# Reading an antibody interface with O46895, mutation by mutation

The starting design was an antibody Fv set against the protein with UniProt accession O46895.

Target sequence: MGSNKIKNLVQYEIQDFVSLNKMDTKSHDSLNLNVSKKSRYLLHRVLTNQLINNRSGNACTKTRSEVEGGGKKPWKQKGTGNARAGSSNSPLWKGGGVTFGPKPRTFSNKTNKKERLLALTTALYLKSNNTKVINLDNLDFTNLKTRDLVIKCSNLIENYKKDQKILFVAEPTASGLWRYVKNISNVDLIYTTGLDLKKILQAHHIIFTCKALNDVKEVFNEQ

Starting design: VH: EVQLVESGGGLVKPGGSLRLSCAASGFTFDDYYMHWVRQAPGKGLEWVGEIFASSGWTDYNEKFKSRFTISLDNSKNTLYLQMGSLRAEDTAVYYCARESFTLHDIIPGYYFDSWGQGTTVTVSS VL: DIVMTQSPDSLAVSLGERATISCKASQSVDYSGSSYMNWYQQKPGQPPKLLIYDASNRATGIPARFSGSGSGTDFTLTISSLEPEDFATYYCQQSSWWPETFGQGTKLEIK

Co-folded model of the target and the binder:
């Protein structure tokens, strides 16, 4: 297990979002990120679990009939051939076999938490060249327009393409940013209290606030 | 539209070194895992190693890890294989290949959907 | 490492007839409900070309006469009606477990 991950230092240049000038001084910050040697297999497993849990996170409620087999008897446990065959997108659909059966007992929740955390740090490392850190301290939210945010994003990201997804990662107290992000179809926002592997993986560009970067340092250093 | 073009092969003496290149075009290079796969004369395919273009993360078949280094230059969309301490058994055609997997796709694939034409390395005295 | 063993090593089949190539893995290549077994065609002097991914899915542009099946350790590539352009060497490859490994190849010859 120790040989299956490697800690890597990633440095980020901090940019002032208002002016998009690089700060007068070379301001930098960094993360130590654990990276799984079997990264894409880990990412696939954790992402698949997230997608299954999102559908069946309402399992007690059945608010939708999105469960495989609907209200009928899905044969996840014993119709193994059929359950497997129904998944042409199979890498993302784990409905086949890992939901039941003997599991390592004792630390299942800790194992899942450690595994999810390793997937998050691995994903952030793999996207490190497409990750920027910004300082929002000088941003006046009272007069900022959505159009201004779009222009600033396009200037921040070299070789920006309009159909690429941008993900902001912000501290929970940055509620002013949400008002602008919600109106832009290719821009999304998550908070450091709710890091989301799916959104991180789907993003072509990730933008941390300085405060958010500090928040995740404490979370990731306690691995 | 996707194009992968290897170069840098040639004749080299045992113990020598050689650097292969793979120029990529027609896709967003930094979204993909890129691979080196080799094929000795009259033999099958053998995986050498991989690199994730956006981060430079590499991994290798343990057989080659001490002698081969995979690297890239994002500004040129070019993948490299640095080979050292070459032996006669390293004589092969070396292919670069693109894995279908990307981080933004929810539906991952783990197959080589694009291959270059290959470049030949001959290790002989 | 998972050893992939193809059979036969070579196969001669008449045009229009069915060809069947087997690939056996030394361990199951099922992962999270899928079998990441891929098939490639390689003609002399050319790079490999993807035919089948994830055991049974045809790659874009591959004729319907090519099909794949199997799970676990046993996999099959079938060409339902052999055409002259199908003369080639065929490789299976597993991508479920690191490191990725290929079969030794099956040379298909037309009688």
């Amino acid at each position: 297990m120790g040989s299956n991950k490697i800690k890597n230092l990633v440095q980020y240049e901090i940019q002032d979002f208002v002016s998009l000038n690089k700060m007068d001084t070379k301001s930098h910050d960094s993360l130590n990120l654990n990276v799984s040697k079997k990264s894409r297999y880990l990412l696939h497993r954790v992402l698949t679990n997230q997608l299954i849990n999102n559908r069946s996170g309402n399992a007690c409620t059945k608010t939708r009939s999105e469960v495989e087999g609907g209200g009928k008897k899905p044969w996840k446990q014993k119709g193994t051939g059929n359950a497997r065959a129904g998944s042409s997108n199979s890498p993302l659909w784990k409905g086949g076999g890992v939901t039941f059966g003997p599991k390592p007992r004792t630390f299942s929740n800790k194992t899942n938490k450690k595994e999810r955390l390793l997937a998050l740090t691995t994903a952030l490392y793999l996207k490190s060249n497409n990750t920027k850190v910004i300082n929002l301290d000088n941003l006046d939210f009272t007069n900022l327009k959505t159009r201004d945010l779009v222009i600033k994003c396009s200037n921040l990201i070299e070789n920006y393409k309009k159909d690429q997804k941008i993900l902001f990662v912000a501290e929970p107290t940055a509620s002013g940013l949400w008002r602008y992000v919600k109106n832009i179809s290719n821009v999304d926002l998550i908070y450091t209290t709710g890091l989301d592997l799916k959104k991180i993986l789907q993003a072509h560009h990730i933008i941390f606030t300085c405060k958010a970067l500090n928040d995740v340092k404490e979370v990731f250093n306690e691995q | 539209e996707v194009q992968l073009v290897e170069s840098g092969g040639g004749l080299v003496k045992p113990g020598g070194s050689l650097r292969l290149s793979c120029a990529a075009s027609g896709f967003t290079f930094d979204d993909y895992y890129m691979h080196w796969v080799r094929q000795a004369p009259g033999k099958g395919l053998e995986w050498v190693g991989e690199i994730f273009a956006s981060s430079g993360w590499t991994d290798y078949n343990e057989k080659f890890k001490s002698r081969f280094t995979i690297s890239l230059d994002n500004s040129k969309n070019t993948l490299y294989l640095q080979m050292g301490s070459l032996r006669a058994e390293d004589t092969a055609v070396y292919y670069c290949a693109r894995e279908s997997f990307t981080l933004h796709d929810i539906i991952p694939g783990y197959y080589f959907d694009s291959w270059g034409q290959g470049t030949t390395v001959t290790v002989s005295s | 490492d998972i050893v992939m063993t193809q059979s036969p090593d070579s196969l001669a089949v008449s045009l229009g007839e069915r060809a069947t190539i087997s690939c056996k893995a030394s361990q199951s290549v099922d992962y999270s409900g899928s079998s990441y077994m891929n098939w490639y065609q390689q003609k002399p002097g050319q790079p490999p070309k993807l035919l089948i991914y994830d055991a049974s899915n045809r790659a874009t542009g591959i004729p319907a006469r090519f099909s794949g099946s199997g799970s676990g350790t046993d996999f099959t590539l079938t060409i339902s009606s052999l055409e002259p352009e199908d003369f080639a060497t065929y490789y299976c490859q597993q991508s479920s477990w690191w490191p990725e490994t290929f079969g030794q190849g099956t040379k298909l010859e037309i009688k």

All structures and outcomes here were computed, and none was measured. H: and L: mark the binder's heavy and light chains, each numbered sequentially; target residues have no prefix.

The Fv straddled two patches. At the first, H:E50, H:E99 and L:E100 formed salt bridges with R40, while H:Y33, H:F101 and H:Y110 packed around it. At the second, CDR-H2 and H:L103 covered a largely hydrophobic surface including Y125, L126 and L201.

## Step 1: H:F52W/H:S54W

In CDR-H2, H:F52 rested on L126, and H:S54 hydrogen-bonded to N129, N130 and the L126 backbone. With both mutated to tryptophan, predicted engagement was about preserved, so the start remained the running best.

H:W52 reached S39 as well as L126, and H:W54 lay against L126 and K127. The pose shifted and H:S55 lost its packing, perhaps cancelling the gains.

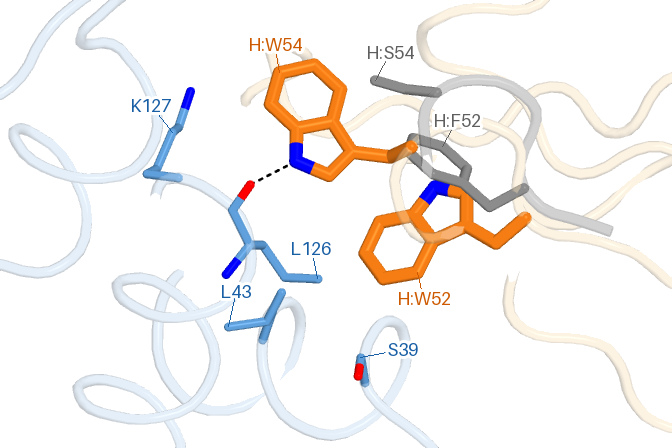
H:F52W/H:S54W near S39, L43, L126 and K127, with the old binder overlaid on the new pose, old side chains gray, new ones orange and target residues blue. Dashes in these pictures mark polar contacts in a single prediction; only those that persist from model to model count as bonds in the text.

## Step 2: H:E99D/L:E100F

Both CDR3 glutamates paired with R40. The model suggested that replacing them left affinity roughly where it was, and the start was kept.

The shorter H:D99 retained its salt bridge, while L:F100 packed against R40 and Y41. Aromatic contact may have compensated for the lost charge pair.

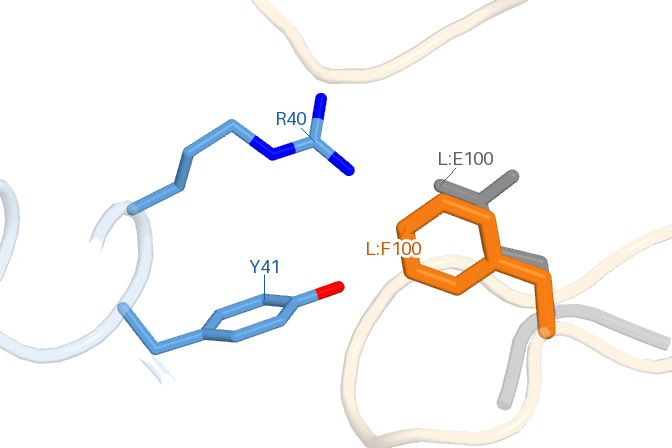
L:E100F beside R40 and Y41.

## Step 3: H:F52Y/L:W97D

H:F52 lay on L126, while L:W97 in CDR-L3 only grazed Y41. This pair of mutations was predicted to strengthen binding, and the variant became the running best.

H:Y52 stayed on L126, and L:D97 formed a salt bridge with K38. L:W98 gained contact with R40 and Y41, although L:E100 lost its bridge. An acid plausibly suited this basic stretch, but neither mutation was tested alone.

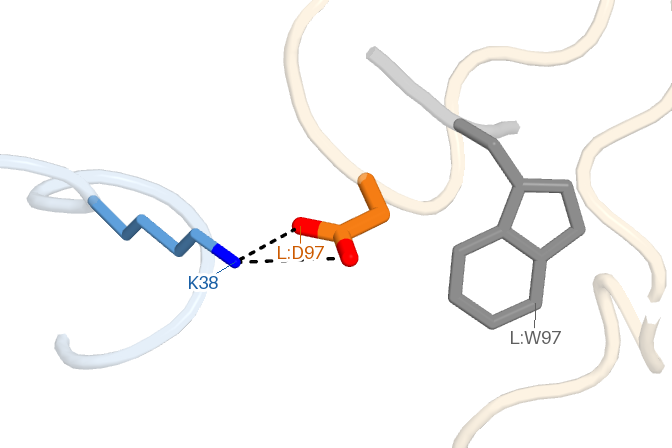
L:W97D beside K38.

## Step 4: H:E50D/L:D97W

H:E50 in CDR-H2 paired with R40, and L:D97 with K38. The computed verdict was greatly reduced binding, and both mutations were dropped.

The model could not place this variant reliably, leaving no contacts to interpret. Shortening one acid and removing the other may have undone two anchors at once.

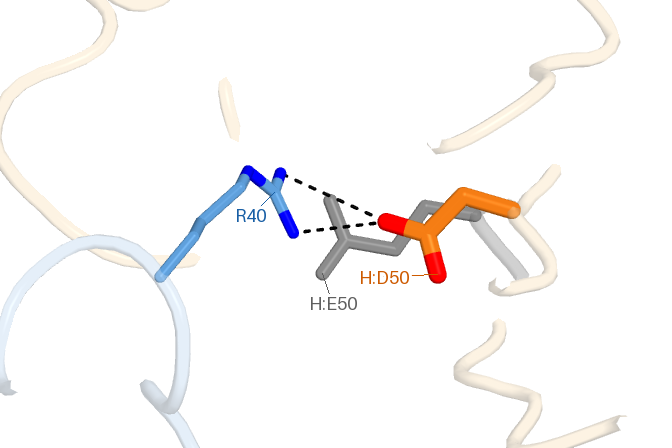
H:E50D with target residue R40.

## Step 5: H:I107N

H:I107 in CDR-H3 made no stable target contact. With asparagine there, engagement was predicted to be impaired, so isoleucine stayed.

H:N107 found no partner either. The pose moved and L:W98 lost R40 and Y41, suggesting an indirect cost.

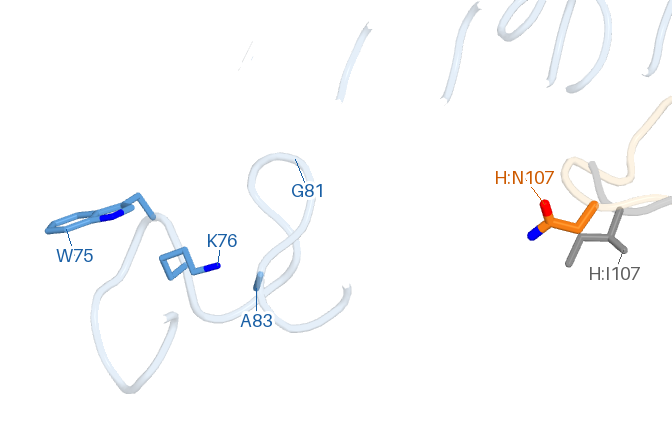
H:I107N with W75, K76, G81 and A83.

## Step 6: H:Y111T

H:Y111, further along CDR-H3, also lacked a steady partner. Modelled affinity with threonine stayed about where it was, and the running best stood.

H:T111 remained out of contact. Elsewhere, CDR-H2 rearranged its backbone hydrogen bonds and H:W57 left I6, apparently an even trade.

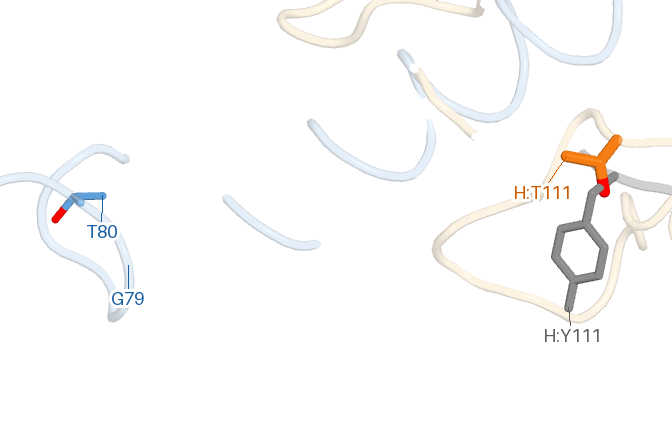
H:Y111T with G79 and T80.

## Step 7: H:I107G

This mutation removed the H:I107 side chain, which had no lasting hold on the target. It was predicted to strengthen binding and was carried forward with H:F52Y/L:W97D.

H:G107 merely brushed H44, but neighbouring H:I106 settled against L43, and CDR-H2 gained backbone hydrogen bonds to N129. Glycine may have allowed a loop shape less accessible to isoleucine or asparagine.

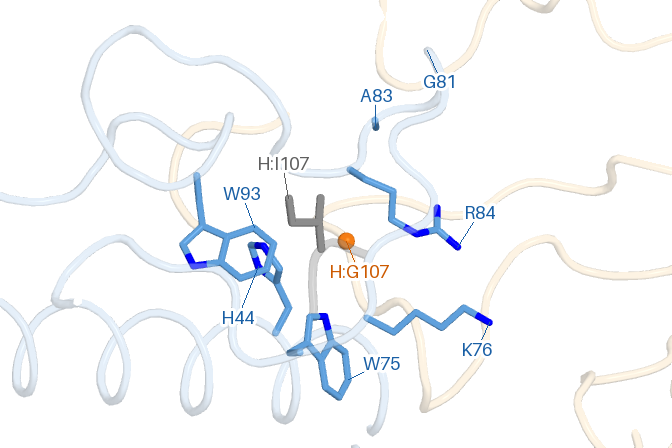
H:I107G with H44, W75, K76, G81, A83, R84 and W93.

## Step 8: H:A53E/H:D59S

In CDR-H2, the H:A53 backbone bonded to N129, and H:D59 paired with K37. The predicted verdict was reduced binding, and the pair was set aside.

H:E53 hardly reached N129, and H:S59 held nothing steadily. Either loss could have outweighed the new contacts made by H:W57 and H:H104.

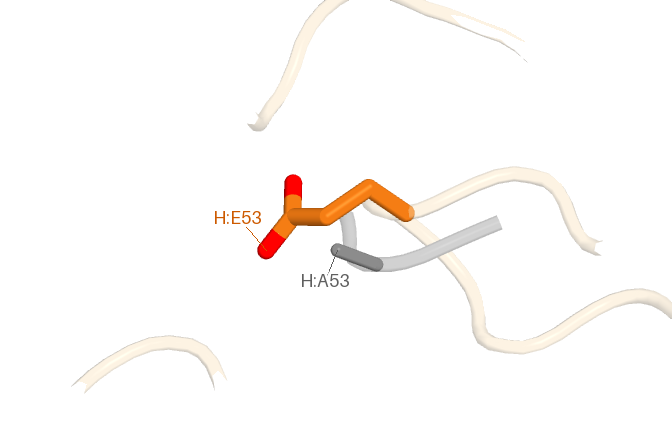
H:A53E, with no target residue near enough to draw.

## Step 9: H:A53T/H:P108V

H:A53 held N129 through its backbone, while H:P108 in CDR-H3 lightly touched H44. With these mutations, engagement was expected to be impaired, and neither was kept.

H:V108 gained a backbone hydrogen bond to H44, but H:T53 lost N129, and the H:D59 bridge to K37 broke. Either branched side chain might have disturbed how the loops sat.

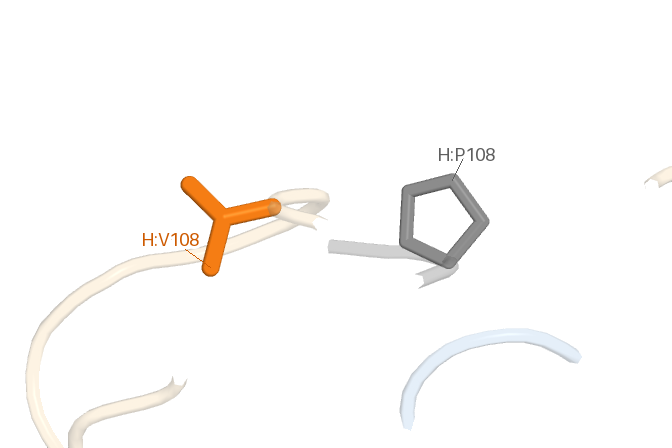
H:P108V, with the old binder overlaid on the new pose and no target residue near enough to draw.

## Step 10: H:S54Y/H:D105S

H:S54 shared a backbone hydrogen bond with N129; H:D105 in CDR-H3 had no stable contact. The model put affinity lower than before, leaving the running best unchanged.

H:Y54 hydrogen-bonded to Y125, S128 and N129 and packed against L126. However, H:A53 lost N129, and H:S55 lost Y125 and L126. The large ring may have gained its contacts at its neighbours' expense, though H:D105S could also have contributed.

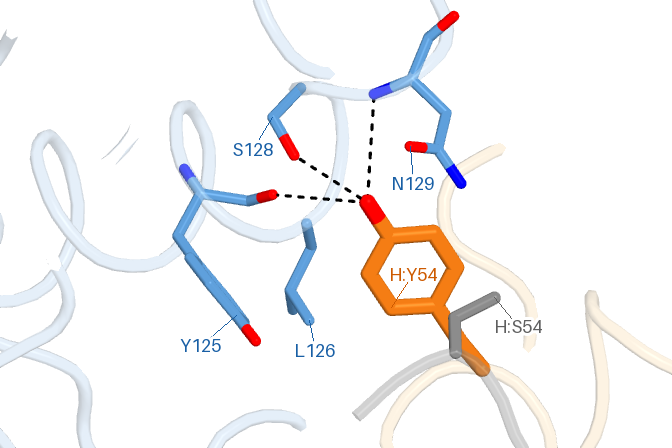
H:S54Y near Y125, L126, S128 and N129, with the old binder overlaid on the new pose.

## Step 11: H:A53P/L:E100R

H:A53 bonded to N129, while L:E100 no longer had a steady partner. The two mutations raised predicted affinity and joined the running best.

H:P53 kept the backbone bond, H:D30 reached N130, and L:W98 gained K38 and Y41. Proline may have stiffened CDR-H2 in a useful shape. L:R100, however, sat near the like-charged R40, normally a penalty, so the contacts explained the result only partly, and neither mutation could be credited alone.

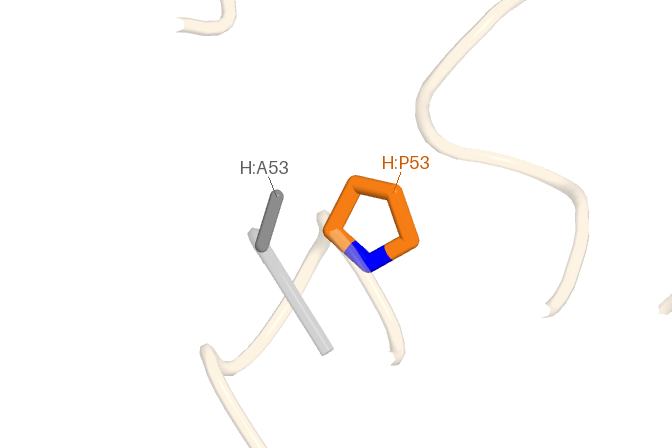
H:A53P, with no target residue near enough to draw.

## Step 12: H:D105Q

H:D105 still had no regular target contact. The computed verdict on glutamine was essentially unchanged binding, so aspartate stayed.

H:Q105 was likewise unengaged, suggesting that charge mattered little here, even though a few CDR-H2 contacts lapsed.

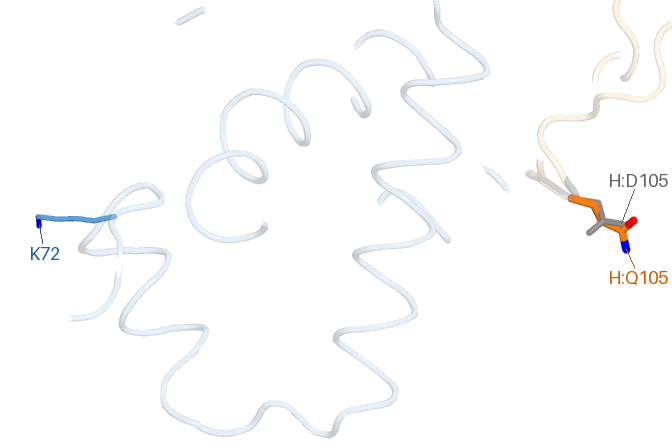
H:D105Q with K72.

## Step 13: H:G56R/L:S95M

H:G56 in CDR-H2 grazed N129, and the L:S95 backbone in CDR-L3 bonded to Y41. With both enlarged, predicted engagement was impaired, and the pair was dropped.

Both new residues kept those contacts, but H:P53 and H:S54 lost backbone bonds to N129, and H:D30 lost N130. Replacing glycine may have strained the CDR-H2 turn, although its effect was not isolated.

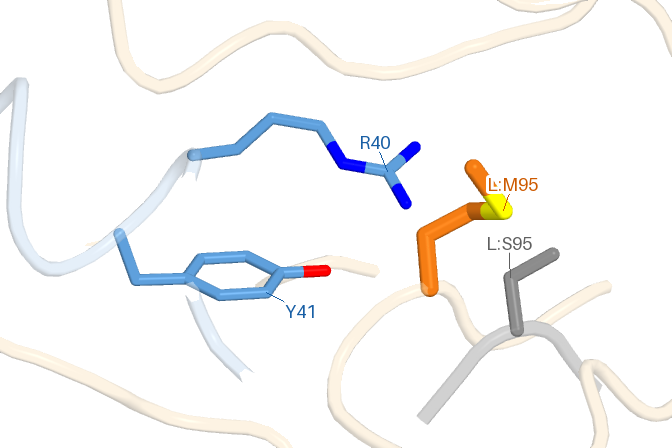
L:S95M beside R40 and Y41.

## Step 14: L:S95F

Here L:S95, with its backbone bond to Y41, was mutated alone. The model suggested that phenylalanine left affinity about where it was, and serine was retained.

L:F95 made the same bond, probably because a backbone contact depends little on the side chain.

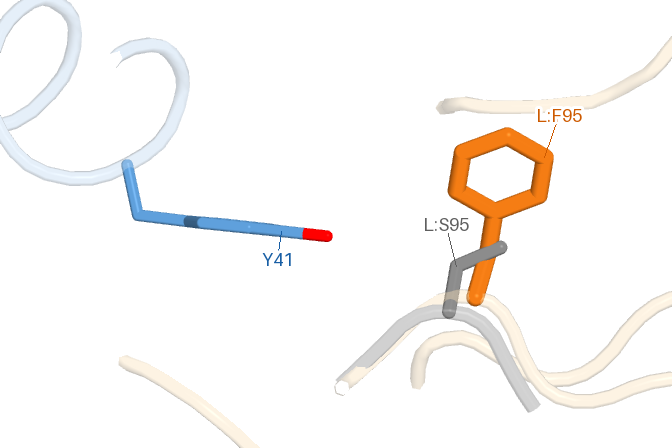
L:S95F beside Y41.

## The design with H:F52Y/H:A53P/H:I107G/L:W97D/L:E100R

The best design overall came from step 11. Its predicted binding was far better than the start's, and its interface was modelled with moderate confidence.

Final design: VH: EVQLVESGGGLVKPGGSLRLSCAASGFTFDDYYMHWVRQAPGKGLEWVGEIYPSSGWTDYNEKFKSRFTISLDNSKNTLYLQMGSLRAEDTAVYYCARESFTLHDIGPGYYFDSWGQGTTVTVSS VL: DIVMTQSPDSLAVSLGERATISCKASQSVDYSGSSYMNWYQQKPGQPPKLLIYDASNRATGIPARFSGSGSGTDFTLTISSLEPEDFATYYCQQSSDWPRTFGQGTKLEIK

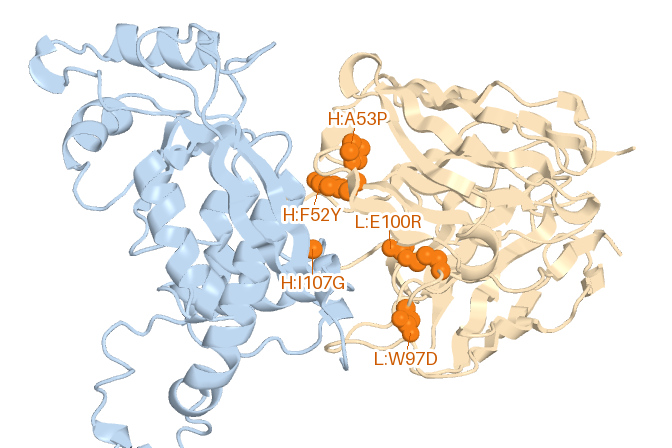
The whole final complex, with the target pale blue, the binder pale orange and side chains differing from the start as orange spheres.

## What this target wanted from a binder

The predictions favored acids and aromatics around the basic patch: H:E50 and H:E99 at R40, L:D97 at K38, and rings such as H:Y33, H:F101, H:Y110, L:Y31 and L:W98 against R40 or Y41. On the more hydrophobic surfaces, they favored aromatic H:Y52 and H:W57 at L126 and Y125, with aliphatic H:L103 and H:I106 around L201.

They also favored compact residues in the CDR-H2 turn near N129 (H:P53, H:S54 and H:G56) and glycine, rather than asparagine or isoleucine, at H:107. Single mutations at H:105, H:111 and L:95 made little difference.

The change most strongly disfavored was shortening H:E50 while removing L:D97. Long or bulky side chains in the CDR-H2 turn, always tested in pairs of mutations, never raised predicted affinity, even when they added contacts of their own.